Editing a minibinder against a bacterial saccharopine dehydrogenase-like protein

The target is a bacterial saccharopine dehydrogenase-like protein, possibly a single domain of it.

Target sequence: MNSSDPLSAGITIYGATGYTGRLIARHAVTLGLQPTLAGRNEERVATLASELNCPSLTFPVASASQLTDCLRGFSTVLNCAGPFSQTAGPMMEACIAAGADYLDITGEIDVIDALRH

Starting minibinder: MYVRVLRDHKGEPSPADMRIIEAILELGKDIYEATGRDVLVTIRVVRRGEGRIIRFELAAEPDDDVPTYRLLPNGELRRVN

This is the structural model for those sequences.
């Protein structure tokens, strides 16, 4: 029934169990993708991945070298993990070292808050 | 939804990037459903080494003269300024 887009294998969403990440993961699945859902909490990540029938991967935001090893093989990394001030730098550095594109989302407080309601 | 793209010399998303970007842009629909207001999505693409850094900024409305596009229901972009 659901066909897997071949580009899905290179795509991961880190922080997928957060509010914004979960919305994007659901949209991705609706569009025919099955990105790897990633985060720091194994149980939460596995639960969401099972619900959406996506691969899962669990690792913390730690040193850039450890992140690089976890991200090898991905071409596209979406970072949804907050707080952004703590996660963006290490993730960008790791993406550059792993040869992956780094994506994230910011915005005006009112606009982002609308997604929660 | 309105979209604008700011990029350095020849920075362009990869095919895999474009697939997840489609999913990200669906957030504009979510915001419209929640608030009744269109959102402006600014996409900044910077090439760094062999890769790209692509940052999305969501805002209520445009306030400058940067080329801005309305995302039509059929997926096409239509210039609005």
């Amino acid at each position: 029934m659901n066909s897997s887009d071949p580009l899905s294998a290179g795509i991961t969403i880190y922080g997928a169990t957060g509010y914004t990440g979960r919305l994007i993961a659901r949209h991705a699945v609706t569009l025919g993708l099955q990105p790897t859902l990633a985060g720091r909490n194994e149980e939460r990540v596995a639960t969401l991945a099972s619900e959406l029938n996506c691969p899962s991967l669990t690792f913390p935001v730690a040193s850039a070298s450890q992140l690089t090893d976890c991200l090898r093989g991905f071409s596209t990394v979406l970072n949804c993990a907050g707080p952004f001030s703590q996660t963006a730098g290490p993730m960008m550095e790791a993406c550059i070292a792993a040869g992956a594109d780094y994506l994230d989302i910011t915005g005006e407080i009112d606009v982002i808050d609308a997604l929660r309601h | 939804m309105y979209v604008r793209v700011l990029r350095d010399h020849k920075g362009e998303p990869s095919p895999a990037d474009m697939r997840i970007i489609e999913a990200i842009l669906e957030l504009g629909k979510d915001i419209y459903e929640a608030t009744g207001r269109d959102v402006l999505v600014t996409i900044r693409v910077v090439r760094r080494g062999e890769g790209r850094i692509i940052r999305f900024e969501l805002a209520a409305e445009p306030d400058d003269d940067v080329p801005t596009y309305r995302l039509l229901p059929n997926g096409e972009l239509r210039r609005v300024n």

All structures and effects on binding described here were computed, and none was measured.

1. With isoleucine in place of Arg48 in a binder loop, predicted affinity fell relative to the starting design, the initial reference. The arginine had rested against target Ile96, which isoleucine only grazed. The shorter, branched side chain probably lacked the reach, despite being hydrophobic.

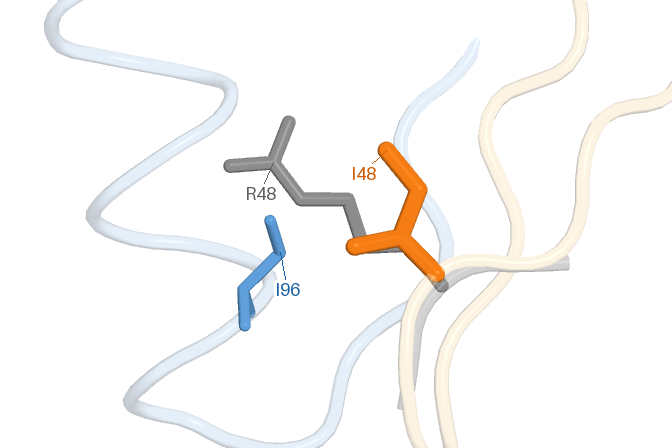
Isoleucine in place of binder Arg48 near target Ile96, with the old side chain gray, the new one orange and target residues blue. In every panel, a dashed line is a polar contact in that particular model; the text goes by what most predictions agree on, which may be fewer bonds.

2. Tyrosine in place of Glu26 and methionine in place of Ala34, both in the binder's first helix, came with aspartate in place of Glu57 in its third strand. Together they were predicted to weaken binding. Tyr26 kept target His27 and added Leu31, Met34 reached target Arg116, and Asp57 hydrogen-bonded to the backbone of target Gly107. These gains did not explain the decline, and no single edit could be blamed.

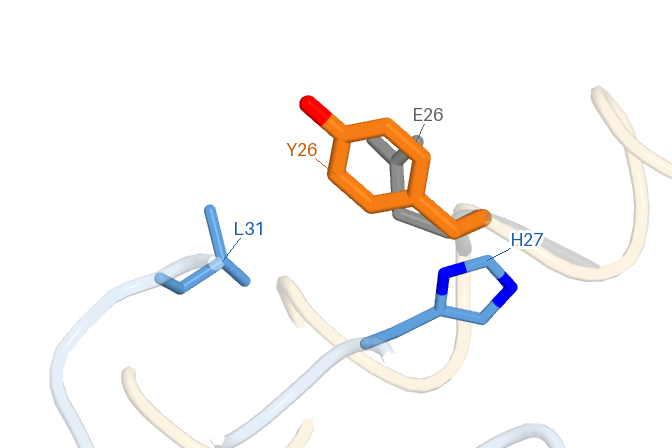
Tyrosine in place of binder Glu26, with target His27 and Leu31.

3. Tryptophan in place of Thr35, in the first helix, was predicted to be harmless but no improvement. Threonine had only brushed target Ala114, whereas the large ring lay against both Ala114 and Val111. The extra nonpolar contact brought no evident benefit, and the reference stayed.

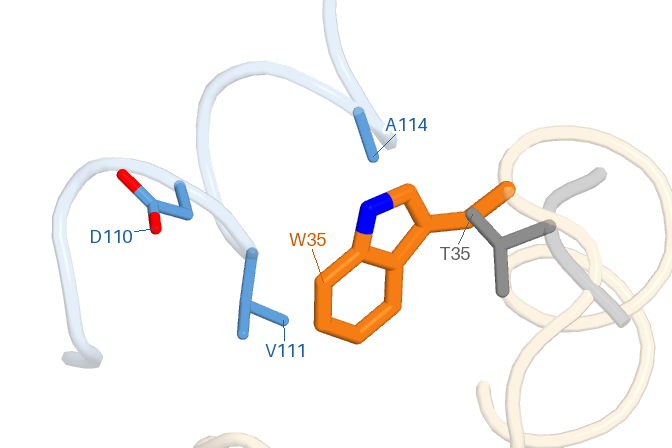
Tryptophan in place of binder Thr35, with target Asp110, Val111 and Ala114.

4. Predicted affinity rose with arginine in place of Pro15, and this variant became the reference. Both residues made only glancing contact with target Leu7, although binder Val39 now met target Val111. The position lies early in the first helix, so removing a rigid proline may have let the binder settle differently.

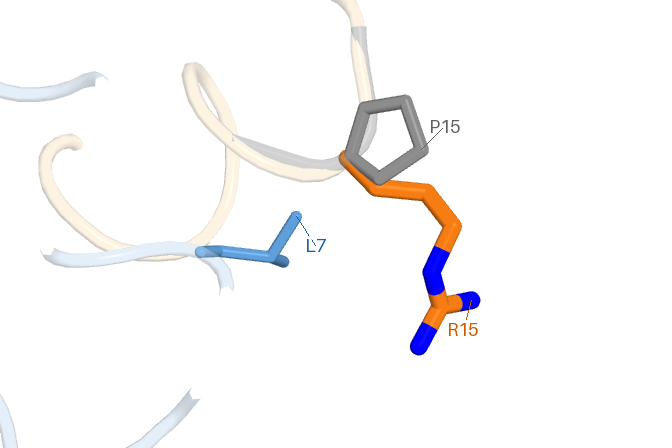
Arginine in place of binder Pro15, near target Leu7.

5. Glutamine in place of Glu26 was expected to hurt binding. It still touched target His27, but elsewhere binder Ile21 lost target Leu103, and binder Val39 and Leu58 lost target Val111. The edit removed a negative charge with little change in shape, though the local contacts did not show why that mattered.

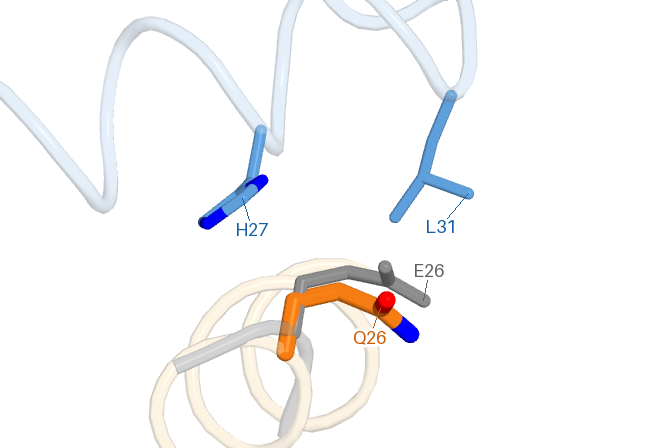
Glutamine in place of binder Glu26, with target His27 and Leu31.

6. The next variant had phenylalanine in place of Ala16 in the first helix, with isoleucine in place of Arg52 and lysine in place of Ile54 in the third strand. Predicted affinity fell sharply. Alanine had nestled against target Leu7 and Ile11, while phenylalanine found no lasting partner. Ile52 kept the backbone pairing with target Tyr102 but lost arginine's salt bridge and other contacts with Asp101. Lys54 preserved the pairing with target Tyr102 and Asp104 and the contact with Leu103. Poor fit at position 16 and lost charge pairing were plausible causes, but neither was isolated.

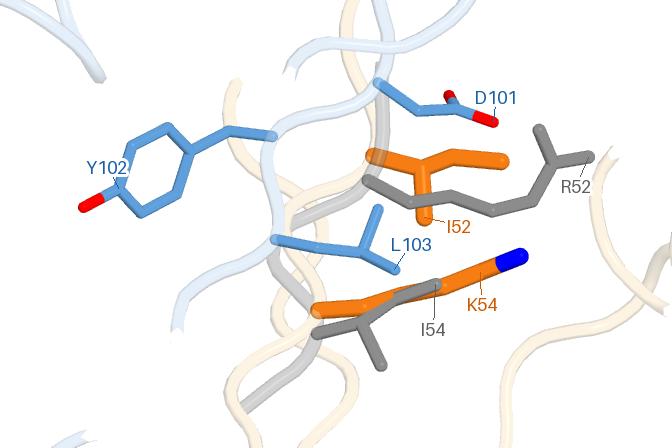
Lysine in place of binder Ile54 and isoleucine in place of Arg52, with target Asp101, Tyr102 and Leu103.

7. Asparagine in place of Leu58, in the third strand, was predicted to be harmful. Leucine had lain against target Ile105 and Val111 while its backbone paired with Thr106 and Glu108. Asparagine gave these up and touched only target Gly107, suggesting that a small polar group suited this hydrophobic patch poorly.

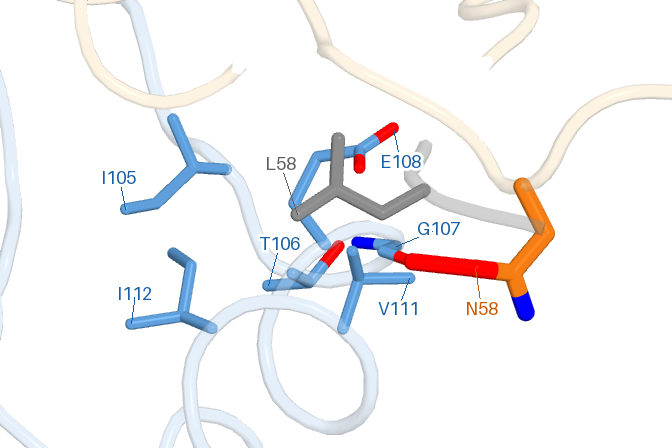
Asparagine in place of binder Leu58, with target Ile105 through Glu108, Val111 and Ile112.

8. Methionine in place of the same Leu58 also lowered predicted affinity. The backbone pairing with target Glu108 survived, but the contacts with Ile105, Thr106 and Val111 did not. Since methionine is nonpolar too, leucine's branched shape probably mattered as well as its hydrophobicity.

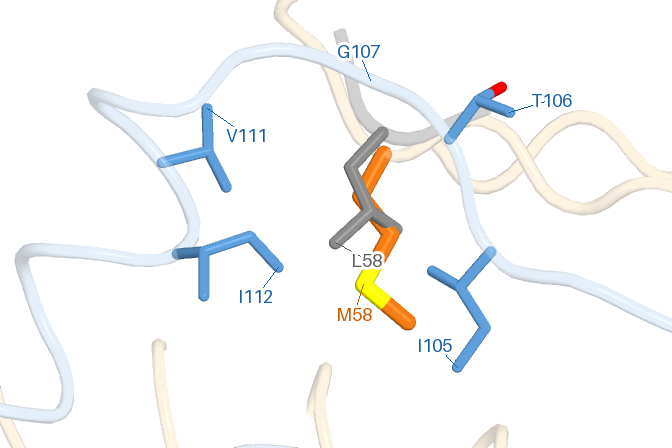
Methionine in place of binder Leu58, with target Ile105, Thr106, Gly107, Val111 and Ile112.

9. Tyrosine in place of Arg19, in the first helix, was predicted to weaken binding greatly. Arginine had formed a salt bridge with target Asp5 and a hydrogen bond to the backbone of target Leu31, while leaning on Leu33. Tyrosine kept target Leu33 and added Leu7 but made neither polar link. The added ring contact apparently could not make up for those links and for packing lost elsewhere, including binder Ile20 against target Ile13.

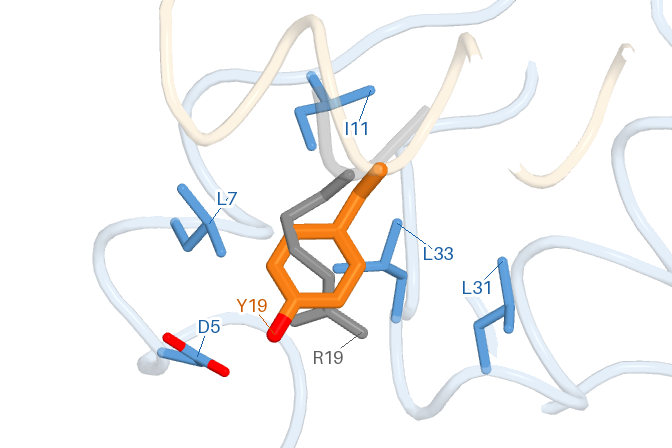
Tyrosine in place of binder Arg19, with target Asp5, Leu7, Ile11, Leu31 and Leu33.

10. Lysine in place of Glu22, tyrosine in place of Glu26 and phenylalanine in place of Lys29, all in the first helix, left predicted affinity about level. Lys22 and Tyr26 both gained contact with target Leu31, while position 29 stayed off the interface. Binder Arg19, however, lost its polar links to target Asp5 and Leu31. Gains and losses may have cancelled, and the edits were not kept.

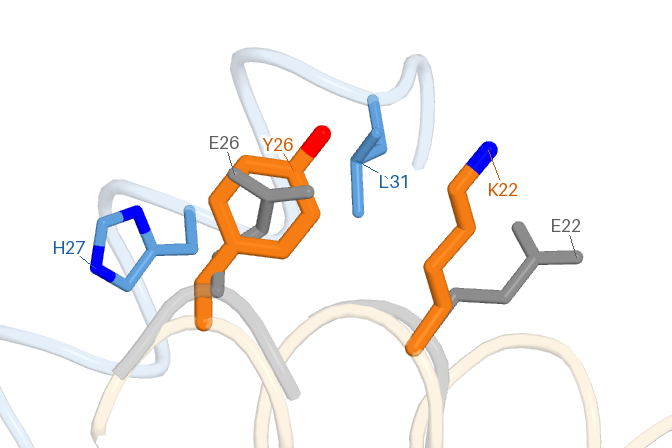
Tyrosine in place of binder Glu26 and lysine in place of Glu22, with target His27 and Leu31.

11. With tyrosine in place of Ala23, predicted affinity fell steeply, and the binder could not be placed reliably on the target. Alanine had sat in the first helix against target His27 and Ala28. That helix-to-helix contact probably left no room for an aromatic ring.

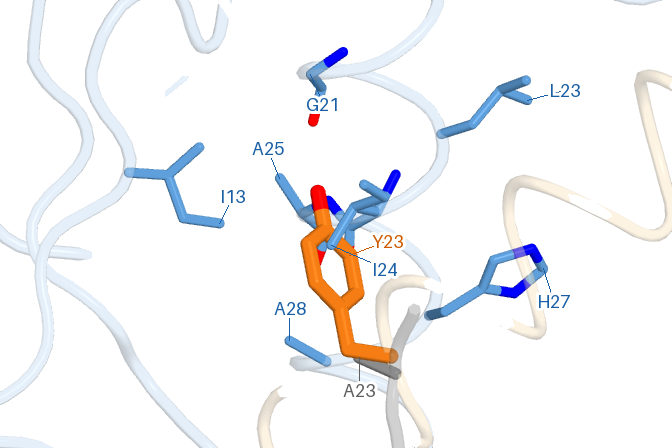
Tyrosine in place of binder Ala23, overlaid on the earlier design's pose, with target Ile13, Gly21, Leu23, Ile24, Ala25, His27 and Ala28.

12. Glutamate in place of Arg48 was expected to hurt. Unlike isoleucine, it maintained contact with target Ile96, so reach alone could not explain both results. Binder Ile21 lost target Leu103, and binder Val39 and Leu58 lost target Val111. Both replacements removed a positive charge, which may have mattered, although no charged partner was evident.

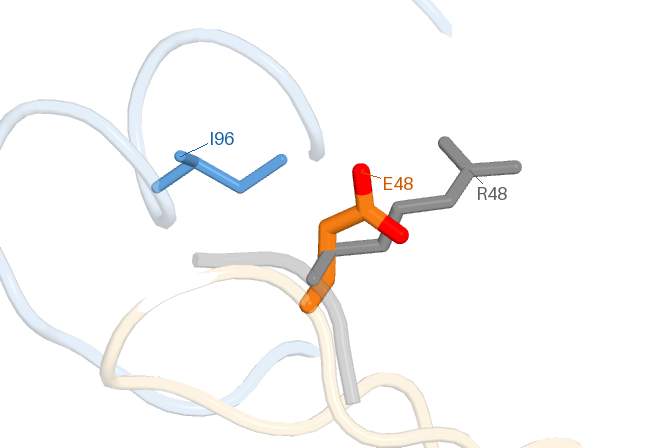
Glutamate in place of binder Arg48, beside target Ile96.

13. Leucine in place of Ile31 and phenylalanine in place of Tyr32, in the first helix, were combined with glutamate in place of Asp64 in a loop. The set was predicted to strengthen binding and became the reference. Position 31 traded target Leu115 for Val111, while the other edited residues stayed clear of the target. The whole binder shifted: its Asp17, Ile20 and Glu26 gained target Leu103, Leu78 and Leu31, respectively, and its Arg48 left target Ile96. The new seating may explain the gain, which could not be credited to any one edit.

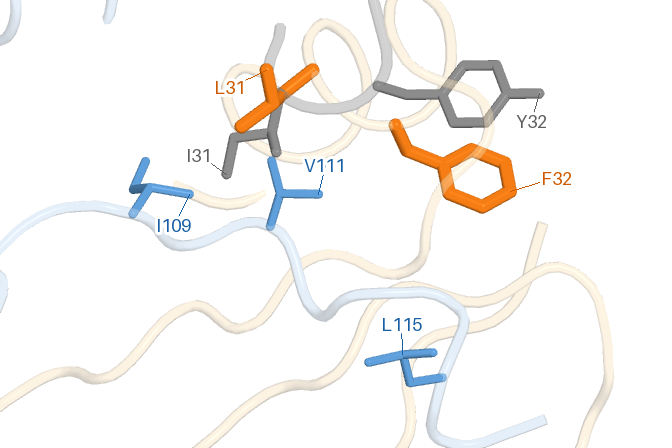
Leucine in place of binder Ile31 and phenylalanine in place of Tyr32, with target Ile109, Val111 and Leu115.

14. Predicted affinity fell with glutamine in place of Glu22. Both side chains merely skimmed target Leu31, but the binder moved again. Its Arg52 engaged target Asp101 and Tyr102, while its Thr42 lost backbone pairing with target Thr106 and its Asp17 and Glu26 lost their recently gained contacts. The cost seemed to come from this rearrangement.

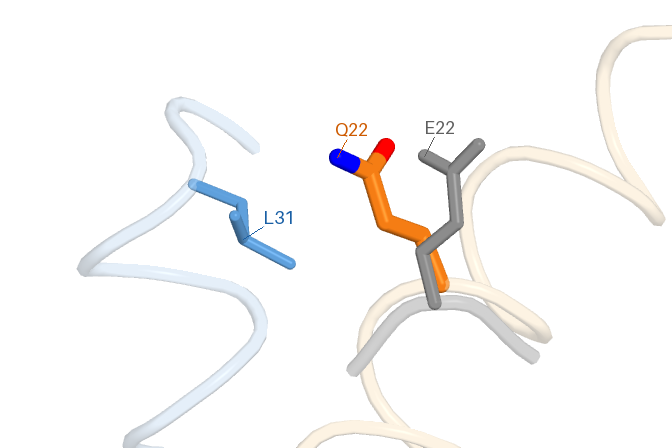
Glutamine in place of binder Glu22, near target Leu31.

15. Serine in place of Thr68, in the fourth strand, made no appreciable difference to predicted affinity. Neither residue engaged the target, consistent with a conservative edit away from the interface. The reference was unchanged.

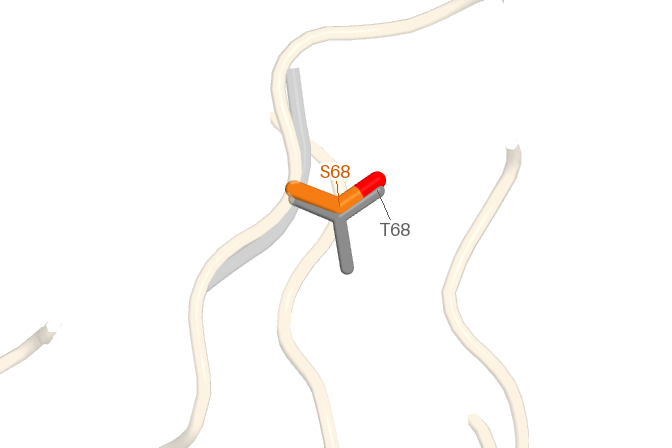
Serine in place of binder Thr68, with no target residue close enough to draw.

16. Glutamine in place of Glu12 in a loop, glutamine in place of Glu26 in the first helix and arginine in place of Glu50 in the third strand were together predicted to be harmful. Positions 12 and 50 had no lasting target partner before or after. Gln26 kept target His27 but lost Leu31, and binder Arg44 lost its salt bridge with target Asp104. The outcome echoed variant 5, although the other edits could have contributed.

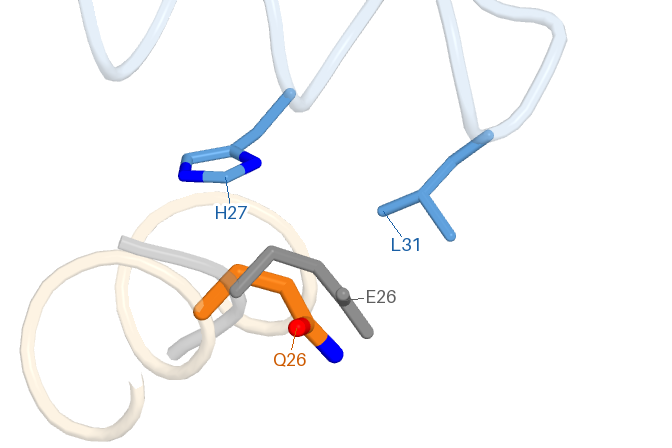
Glutamine in place of binder Glu26, with target His27 and Leu31.

The best design overall was variant 13, which carried Arg15, Leu31, Phe32 and Glu64. It was predicted to bind more strongly than the starting design, with a confidently modelled interface.

Final minibinder: MYVRVLRDHKGEPSRADMRIIEAILELGKDLFEATGRDVLVTIRVVRRGEGRIIRFELAAEPDEDVPTYRLLPNGELRRVN

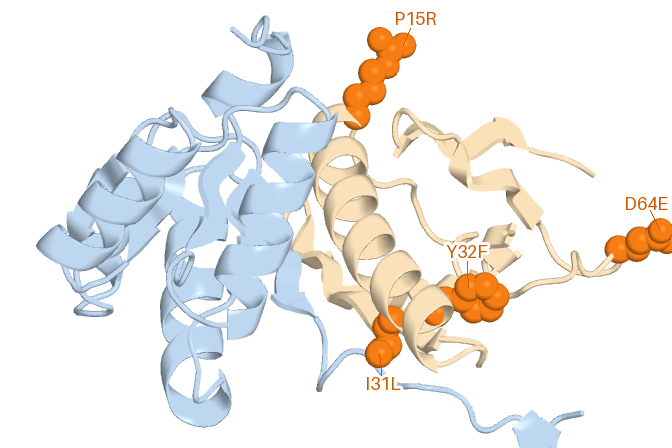
The whole final complex, with the target pale blue, the binder pale orange and side chains that differ from the start as orange spheres.

The predictions favored a binder helix with a closely fitting nonpolar face. Binder Ile20, Ile21, Ile24, Leu27 and Leu31 covered a target surface that included Ile11, Ile13, Leu23, Ile24, Leu78, Leu103, Ile105 and Val111. A small side chain was preferred at binder position 23, and possibly at 16. Along the helix's margins, the predictions favored arginine at 19, facing target Asp5, and glutamate over glutamine at 22 and 26. Binder Asp17 and Asp30 supplied hydrogen bonds to target Thr76 and His27.

The modelled complexes also paired a binder strand with the target backbone from Tyr102 onward. The third strand did this at first, when Leu58 and nearby Arg48 were preferred to their replacements. In the final design the second strand took that role, with binder Arg44 and Arg47 forming salt bridges to target Asp104 and Asp101, and binder Leu40, Val41, Val45 and Val46 adding nonpolar contact. Overall, the predictions favored keeping this pairing and its charged partners, and avoiding bulky rings at tight helix contacts or in exchange for a salt bridge.